Replacements in a nanobody against diamine N-acetyltransferase

The target was diamine N-acetyltransferase, an enzyme that transfers acetyl groups to polyamines. The site spanned helices, strands and loops, mixing aromatic and aliphatic side chains with charged ones, many of them acidic.

The target had this sequence: MTQDTKLSLREVTASTVRTICRLEVMEHQKRFVAPNSVSIAQAYFCEEAWFRAIYHEDTPVGFLMLHEELEKGQYFLWRFMIDKEHQGKGYGKEALQLLVDRIKGMPNATGLTLSCVPSADGPEDFYKKLDFSFTGEIDVGEKVYRLDF

The starting binder was a nanobody of 124 residues: QVKLEESGGGLVQAGGSLRLSCAASERSLIFFSMAWFRQAPGAEREFVAVIREFGDITYYADSVKGRFTISRDNAKVTVYLQMNNLKREDTAVYFCAVSPISSRRMFQSGRGYWGQGTQVTVSS

Here is the predicted structure of the unmutated complex.
Amino acid sequence: MTQDTKLSLREVTASTVRTICRLEVMEHQKRFVAPNSVSIAQAYFCEEAWFRAIYHEDTPVGFLMLHEELEKGQYFLWRFMIDKEHQGKGYGKEALQLLVDRIKGMPNATGLTLSCVPSADGPEDFYKKLDFSFTGEIDVGEKVYRLDF
Amino acid sequence: QVKLEESGGGLVQAGGSLRLSCAASERSLIFFSMAWFRQAPGAEREFVAVIREFGDITYYADSVKGRFTISRDNAKVTVYLQMNNLKREDTAVYFCAVSPISSRRMFQSGRGYWGQGTQVTVSS
């Protein structure tokens, strides 16, 4: 049943942007991800940025952003968050699967890369459960993970 | 067109201090991470310090922790490197870099913006 998910990746619009900017992670997670307002401001100045709001049915539950180098087929998960009131429901996994399915259809795509701070309360185990593998690289204090297609 | 202009390099005796500056030509760069790298003769360019675009979060190479301090002034779109207790091993060309992602991969992939470098020479 490949279509029983209720998640969608939606553009942020003038009518939704304030709501998306109010989404926040749990307090202890804030050191791992910028506020959505910062991410959207960065995207305004970066042509390679691509971002979406994550919706469960008609409820916004999260945000994600890529850095896309289409000509090189290089895709980096720049931002990924699920709002604190919506965590623990599998939305992060479902949203990332939707994102990966999109990237697989993109030009020259061979995988998705990310980095995260090594911390017991960080997202490392989440990405490992989604088949991301540690590349062995430590980049500016962050472990680099990759999902190959 | 983005320009990064480093200044403040020079000749200094071991134990001394220098402050490097790097001014950016575009205000939009205040939303990006700013970093210092260095390259000694015959060596690969190595990471020194980065200051992220939010929370003023900083990271330092182990070789400079406690001696170097990175900071920025968003009004002047300028990043600084205060270098104290300098050692001969700190002799290098120091490069300013700016990137949307605070990652060595992104700085070195050719997507970041780089200055032309300023020479720091530490003598005994």
């Amino acid at each position: 049943m490949t279509q029983d998910t209720k998640l969608s990746l939606r553009e942020v619009t003038a009518s939704t942007v304030r709501t998306i900017c109010r989404l926040e992670v749990m307090e202890h997670q804030k050191r791992f991800v910028a506020p959505n307002s910062v991410s959207i401001a960065q995207a305004y100045f970066c042509e390679e940025a691509w971002f979406r709001a994550i919706y469960h049915e008609d409820t916004p539950v999260g945000f994600l952003m890529l850095h896309e180098e289409l000509e090189k087929g290089q895709y980096f998960l720049w931002r990924f968050m699920i709002d604190k009131e919506h965590q623990g429901k599998g939305y992060g996994k479902e949203a990332l699967q939707l994102l990966v399915d999109r990237i697989k259809g993109m030009p020259n795509a061979t995988g998705l890369t990310l980095s995260c701070v090594p911390s017991a309360d960080g997202p490392e185990d989440f990405y490992k459960k989604l088949d991301f593998s540690f590349t062995g690289e430590i980049d500016v204090g962050e472990k680099v993970y990759r999902l190959d297609f | 067109q983005v320009k990064l202009e480093e200044s403040g390099g020079g000749l200094v005796q071991a134990g001394g201090s220098l402050r490097l500056s790097c001014a950016a030509s575009e205000r939009s760069l205040i939303f990006f991470s700013m970093a210092w790298f260095r390259q000694a003769p015959g060596a690969e360019r190595e990471f020194v310090a980065v200051i992220r675009e939010f929370g003023d979060i900083t990271y330092y190479a182990d070789s400079v922790k406690g001696r170097f301090t990175i900071s920025r002034d968003n009004a002047k779109v300028t990043v600084y490197l205060q270098m104290n207790n300098l050692k001969r091993e700190d002799t290098a060309v120091y490069f300013c870099a700016v990137s949307p992602i605070s990652s060595r991969r992104m700085f070195q992939s050719g997507r970041g913006y780089w200055g032309q470098g300023t020479q720091v020479t530490v003598s005994s």

Every structure and binding outcome here was a computational estimate, and none was measured. Residues were numbered sequentially along each chain, without an antibody scheme.

At the start, the binder's CDR1 lay against target A41, Q42 and F45. CDR2 reached target V33, A34, R79, V140 and E142, while CDR3 covered target H67, F76, W78 and nearby acids. Each round altered the best design so far, called the template.

Round one replaced P with M at position 100, in CDR3, and the design ranked about the same. Proline had rested against target C46 and W78. Methionine kept both, reached Q42 and F45, and made a backbone hydrogen bond to Q42. However, binder F32 lost its contact with target F45, which may have offset the additions. The template stayed as it was.

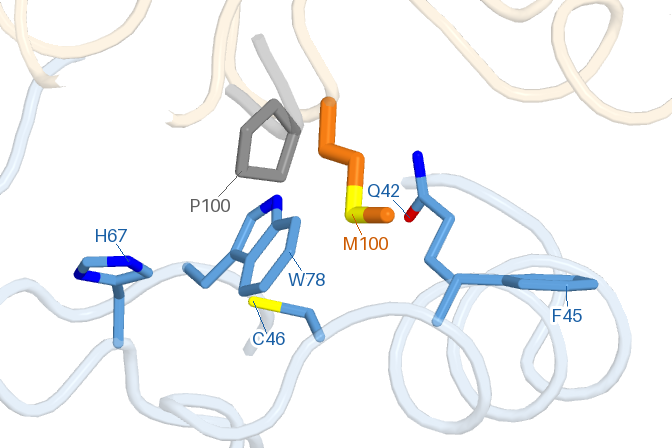
P to M at position 100, with the old side chain gray, the new one orange, and target Q42, F45, C46, H67 and W78 blue. Here and below, any dashes link polar atoms that lie close in one sampled model; some don't hold up in repeat predictions, and the text doesn't count them.

Round two combined F to W at position 31, F to R at 54 and R to E at 111, for a predicted loss. The phenylalanines had covered target A41, V33 and A34, and the arginine had formed salt bridges with target E48 and E69. The variant could not be placed reliably, so its contacts were unknown. Repulsion between the new glutamate and those acids was plausible, but any of the replacements could have contributed.

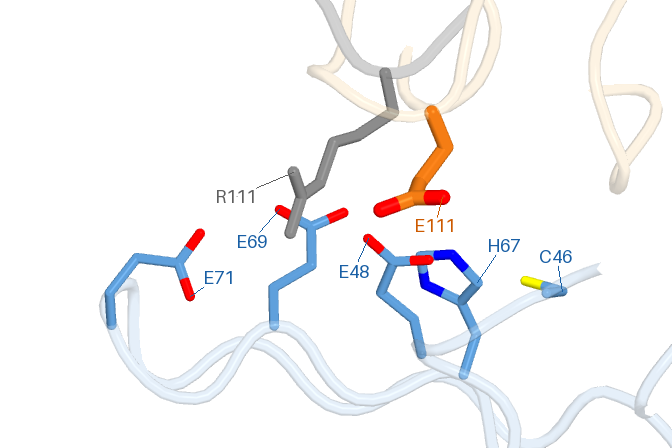
R to E at position 111, with the variant laid onto the earlier pose near target E48 and E69.

In round three, R to M at position 105 made binding less likely, by the model. This CDR3 arginine had only grazed target E69, F76 and D139, and the variant had no dependable placement. Losing a positive charge near acids may have mattered, although such faint contacts explained little.

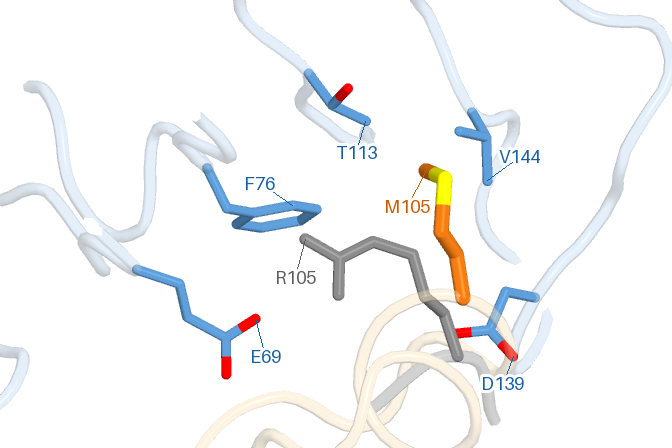
R to M at position 105, near target E69, F76 and D139.

Round four brought S to M at position 28, F to Y at 54 and R to L at 104, and the design ranked better. Serine had touched target F45, whereas methionine found no steady partner. At 54, the ring's contacts shifted from target V33 and A34 to A34, P35 and V38. Leucine kept the backbone hydrogen bond to target D139 and added packing against D139 and V140, while binder F31 settled against target Q42. Better packing was a reasonable inference, though no single replacement could be credited. All three entered the template.

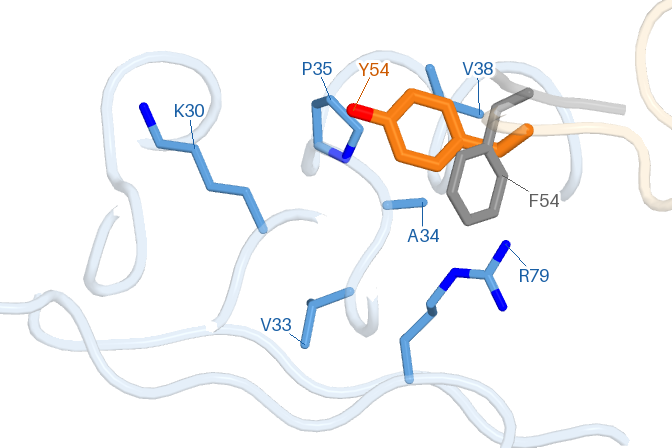
F to Y at position 54, beside target V33, A34, P35 and V38.

Round five changed F to L at position 31, S to N at 33, E to D at 53 and P to L at 100, giving a large predicted gain. Binder L31 retained the contacts with target A41, Q42 and F45, and position 33 still had no lasting partner. The shorter acid at 53 kept the salt bridge to target R79 and added a hydrogen bond to Q42. Leucine at 100 extended proline's contacts with target C46 and W78 to Q42 and F45, plausibly suiting that aromatic surface.

Elsewhere, binder I57 met target F32 and binder R105 formed a salt bridge with target E69, while binder Y54 left target V38 and binder S103 lost its bond to target D139. The four replacements shared the credit and were carried forward together.

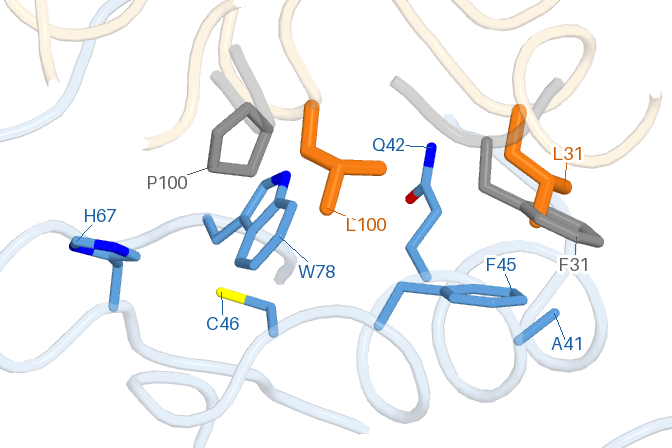
F to L at position 31 and P to L at 100, with target A41, Q42, F45, C46 and W78.

Round six tried M to S at position 28, D to E at 53, Y to F at 54 and L to E at 104, a set expected to hurt. Methionine had by now settled on target F45, a contact serine lacked. The acid at 53 kept its partners, but the ring at 54 lost target P35, and binder I57 left target F32. Glutamate at 104 preserved the backbone bond while placing a negative charge beside target D139. Lost packing and repulsion were both possible causes.

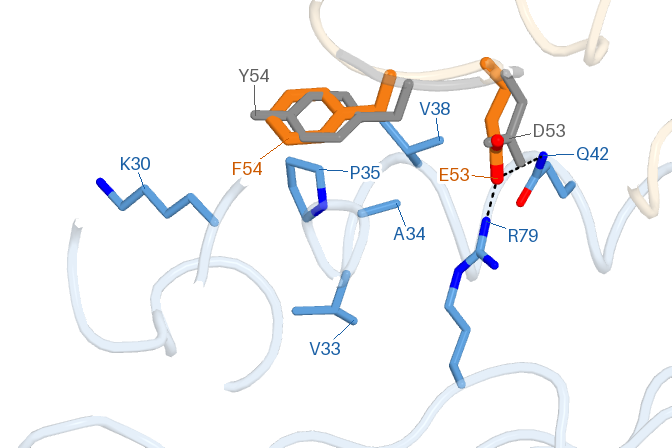
Y to F at position 54 and D to E at 53, near target V33, A34, P35, Q42 and R79.

With L to I at position 100, round seven ranked far worse. Isoleucine held target Q42 and W78 but lost F45 and C46. Binder I101 also lost target F76, and binder I57 lost target F32. Since leucine and isoleucine are the same size, shape was the likely issue: branching next to the backbone may have disturbed the loop's fit.

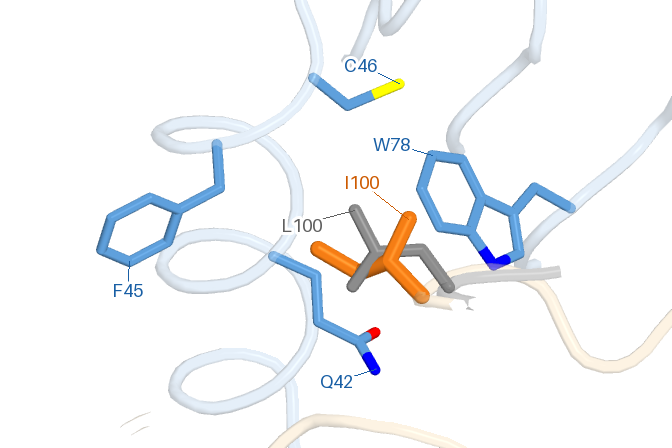
L to I at position 100, among target Q42, F45, C46 and W78.

Round eight replaced Y with S at position 54, L with F at 104, R with F at 105 and F with Q at 107, and the predicted loss was large. Serine gave up the ring's packing on target V33, A34 and P35. Phenylalanine at 105 made a backbone bond to target D139 but lacked the salt bridge to E69. Binder F104 reached target V140, while position 107 lost its faint touch there. The whole pose also moved, making the cause hard to assign.

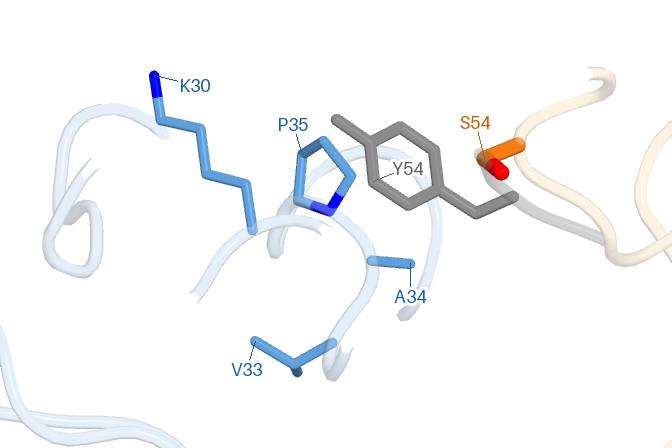
Y to S at position 54, beside target K30, V33, A34 and P35.

Round nine made L to F at position 31, L to G at 100, I to F at 101 and L to I at 104, together predicted to be very harmful. Glycine made a backbone bond to target W78 but surrendered all of leucine's packing. Binder F31 traded target F45 and Q42 packing for V38, binder F101 kept isoleucine's partners, and binder I104 added target V140. Uncovering target F45 and loosening CDR3 may both have contributed.

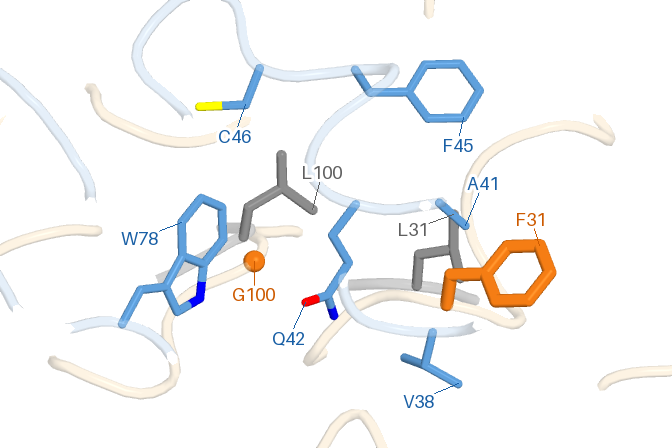
L to F at position 31 and L to G at 100, with target V38, A41, Q42, F45 and W78.

In round ten, L to S at position 104 was predicted to be harmless, with no clear gain. The backbone hydrogen bond to target D139 survived, and serine added another bond to that residue. This suggested that the backbone mattered more here than a hydrophobic side chain. The template kept leucine.

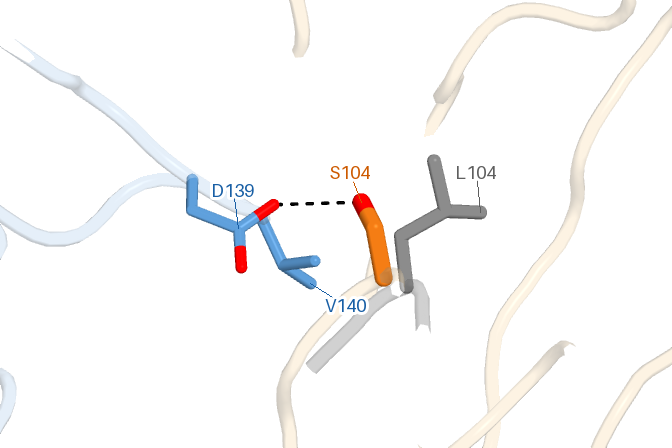
L to S at position 104, next to target D139 and V140.

Round eleven changed D to G at position 56, in CDR2, and this was expected to help. Neither residue steadily touched the target, and binder V50 lost its contact with target V140, so the contacts did not explain the result. Glycine may have eased a turn in the loop, or removing an acid may have suited the acidic site. G56 joined the template.

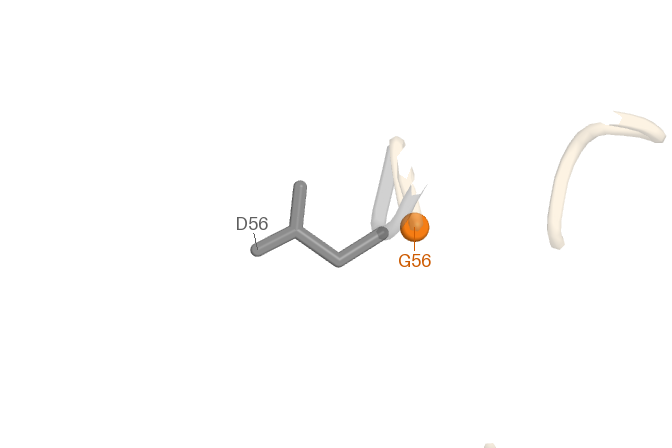
D to G at position 56, with no target residue near enough to be drawn.

Round twelve, D to E at position 53, left the ranking essentially unchanged. Both acids made a hydrogen bond to target Q42 and a salt bridge with R79, so either length seemed to fit. Aspartate remained.

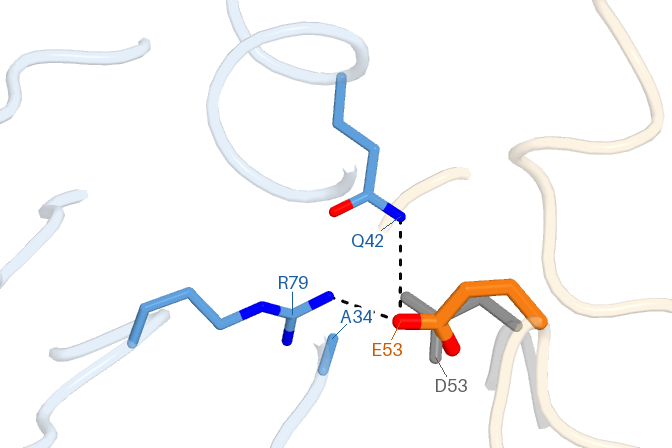
D to E at position 53, near target A34, Q42 and R79.

Round thirteen combined Y to K at position 59, L to W at 100, S to M at 102 and R to N at 105, and was far less likely to bind, by the model. Lysine kept target G141 but lost tyrosine's contacts with P118 and E142. Asparagine lost arginine's salt bridge to target E69 and hydrogen bond to Q74. Tryptophan added target C46 and methionine lay against V140 and E142, while binder M28 and L31 lost target F45 and A41, respectively. The added packing apparently could not make up for the losses.

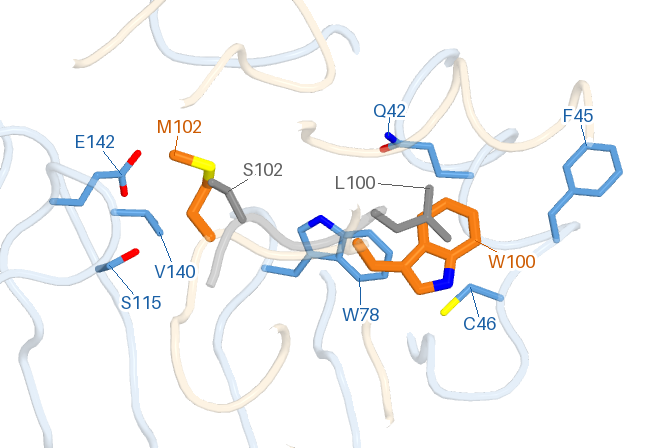
L to W at position 100 and S to M at 102, with target F45, C46, W78, V140 and E142.

In round fourteen, Y to W at position 54, I to L at 57 and L to S at 100 ranked level with the template. Tryptophan covered target A34, P35 and V38 and hydrogen bonded to the backbone of K30, while leucine touched target R31 as well as F32. Serine retained only target W78, but the binder's own F32 took up target Q42 and F45. These gains may have compensated for the smaller residue at 100. None of the three was kept.

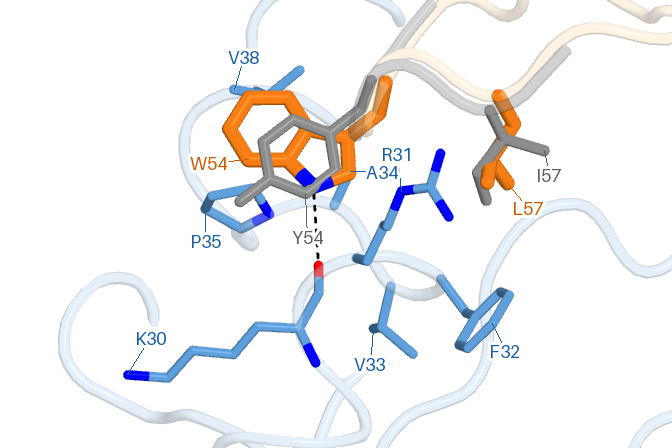
Y to W at position 54 and I to L at 57, along target K30, R31, F32, A34, P35 and V38.

Round fifteen tested R to N at position 105 alone and produced a large predicted loss. Arginine had engaged target E69 and Q74, despite the like charge of nearby K72, whereas asparagine held nothing consistently. Binder Y59 also lost its hold on target E142. A long, positive side chain appeared important here, and its removal could have accounted for much of round thirteen's result.

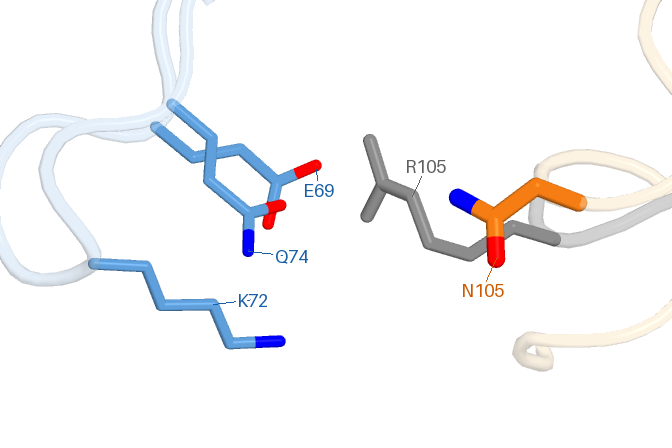
R to N at position 105, near target E69, K72 and Q74.

Round sixteen introduced Y to F at position 54, S to G at 102, L to Y at 104 and R to Q at 105, and ranked far worse. The ring at 54 exchanged target P35 for F32, and glycine lost serine's faint touch on target V140. Binder Y104 lacked the backbone bond to target D139. Glutamine merely brushed target E137 and D139, losing the links to E69 and Q74. That fitted a preference for arginine at 105, although this round could not isolate it.

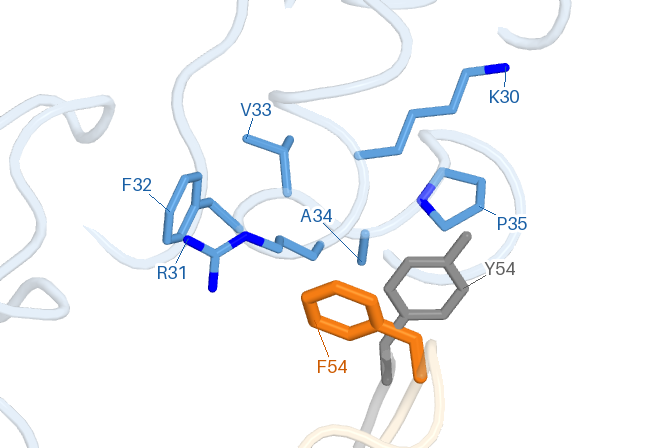
Y to F at position 54, beside target F32, V33, A34 and P35.

Round seventeen changed R to N at position 52, I to D at 57 and Y to R at 59, all in CDR2, and was predicted to be harmful. Asparagine removed a like charge near target R79, but also the salt bridge to E142. Aspartate lost isoleucine's packing on target F32. Arginine at 59 lay against target V117 and G141, without tyrosine's contacts to P118 and E142. Leaving target E142 without either partner was one likely cost.

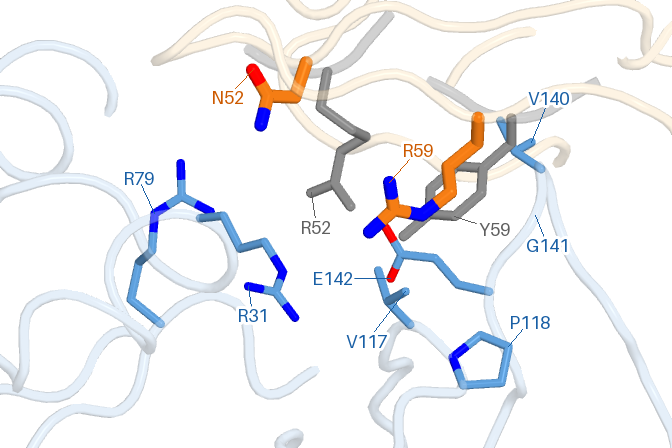
Y to R at position 59 and R to N at 52, with target R79, V117, P118, G141 and E142.

The best design overall was the template from round eleven, which ranked far better than the start and had a confidently predicted interface. It carried M28, Y54 and L104 from round four, L31, N33, D53 and L100 from round five, and G56.

Its sequence was: QVKLEESGGGLVQAGGSLRLSCAASERMLILFNMAWFRQAPGAEREFVAVIRDYGGITYYADSVKGRFTISRDNAKVTVYLQMNNLKREDTAVYFCAVSLISSLRMFQSGRGYWGQGTQVTVSS

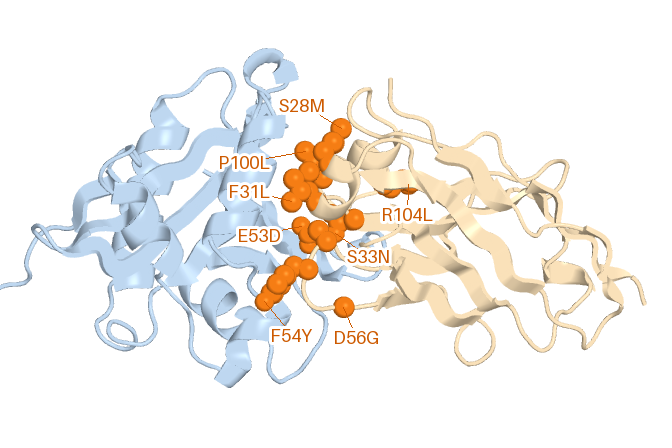
The whole final complex, with the target pale blue, the binder pale orange and side chains that differ from the start as orange spheres.

Taken together, the predictions favored hydrophobic packing supported by well-placed charges. Binder L31, L100 and I101 covered the surface around target Q42, F45, F76 and W78, flanked by binder M28 and M106. Leucine was much preferred to isoleucine at 100, and serine there was tolerated alongside other replacements. In CDR2, the favored designs had an acid of either length at 53 for target Q42 and R79, an aromatic ring at 54 for target A34 and P35, an aliphatic residue at 57 for target F32, and glycine at 56. Binder R52 and Y59 held target E142.

In CDR3, the predictions favored arginine at 105, facing target E69 and Q74, and the best design also kept arginine at 111, facing target E47 and E48. Position 104 accepted leucine or serine, with its backbone bonded to target D139. The clearest things to avoid were replacing binder R105 and putting isoleucine at 100. Acids at 104 or 111, loss of the ring at 54 and basic residues at 59 also accompanied predicted losses, but only in combinations, so those warnings were less certain.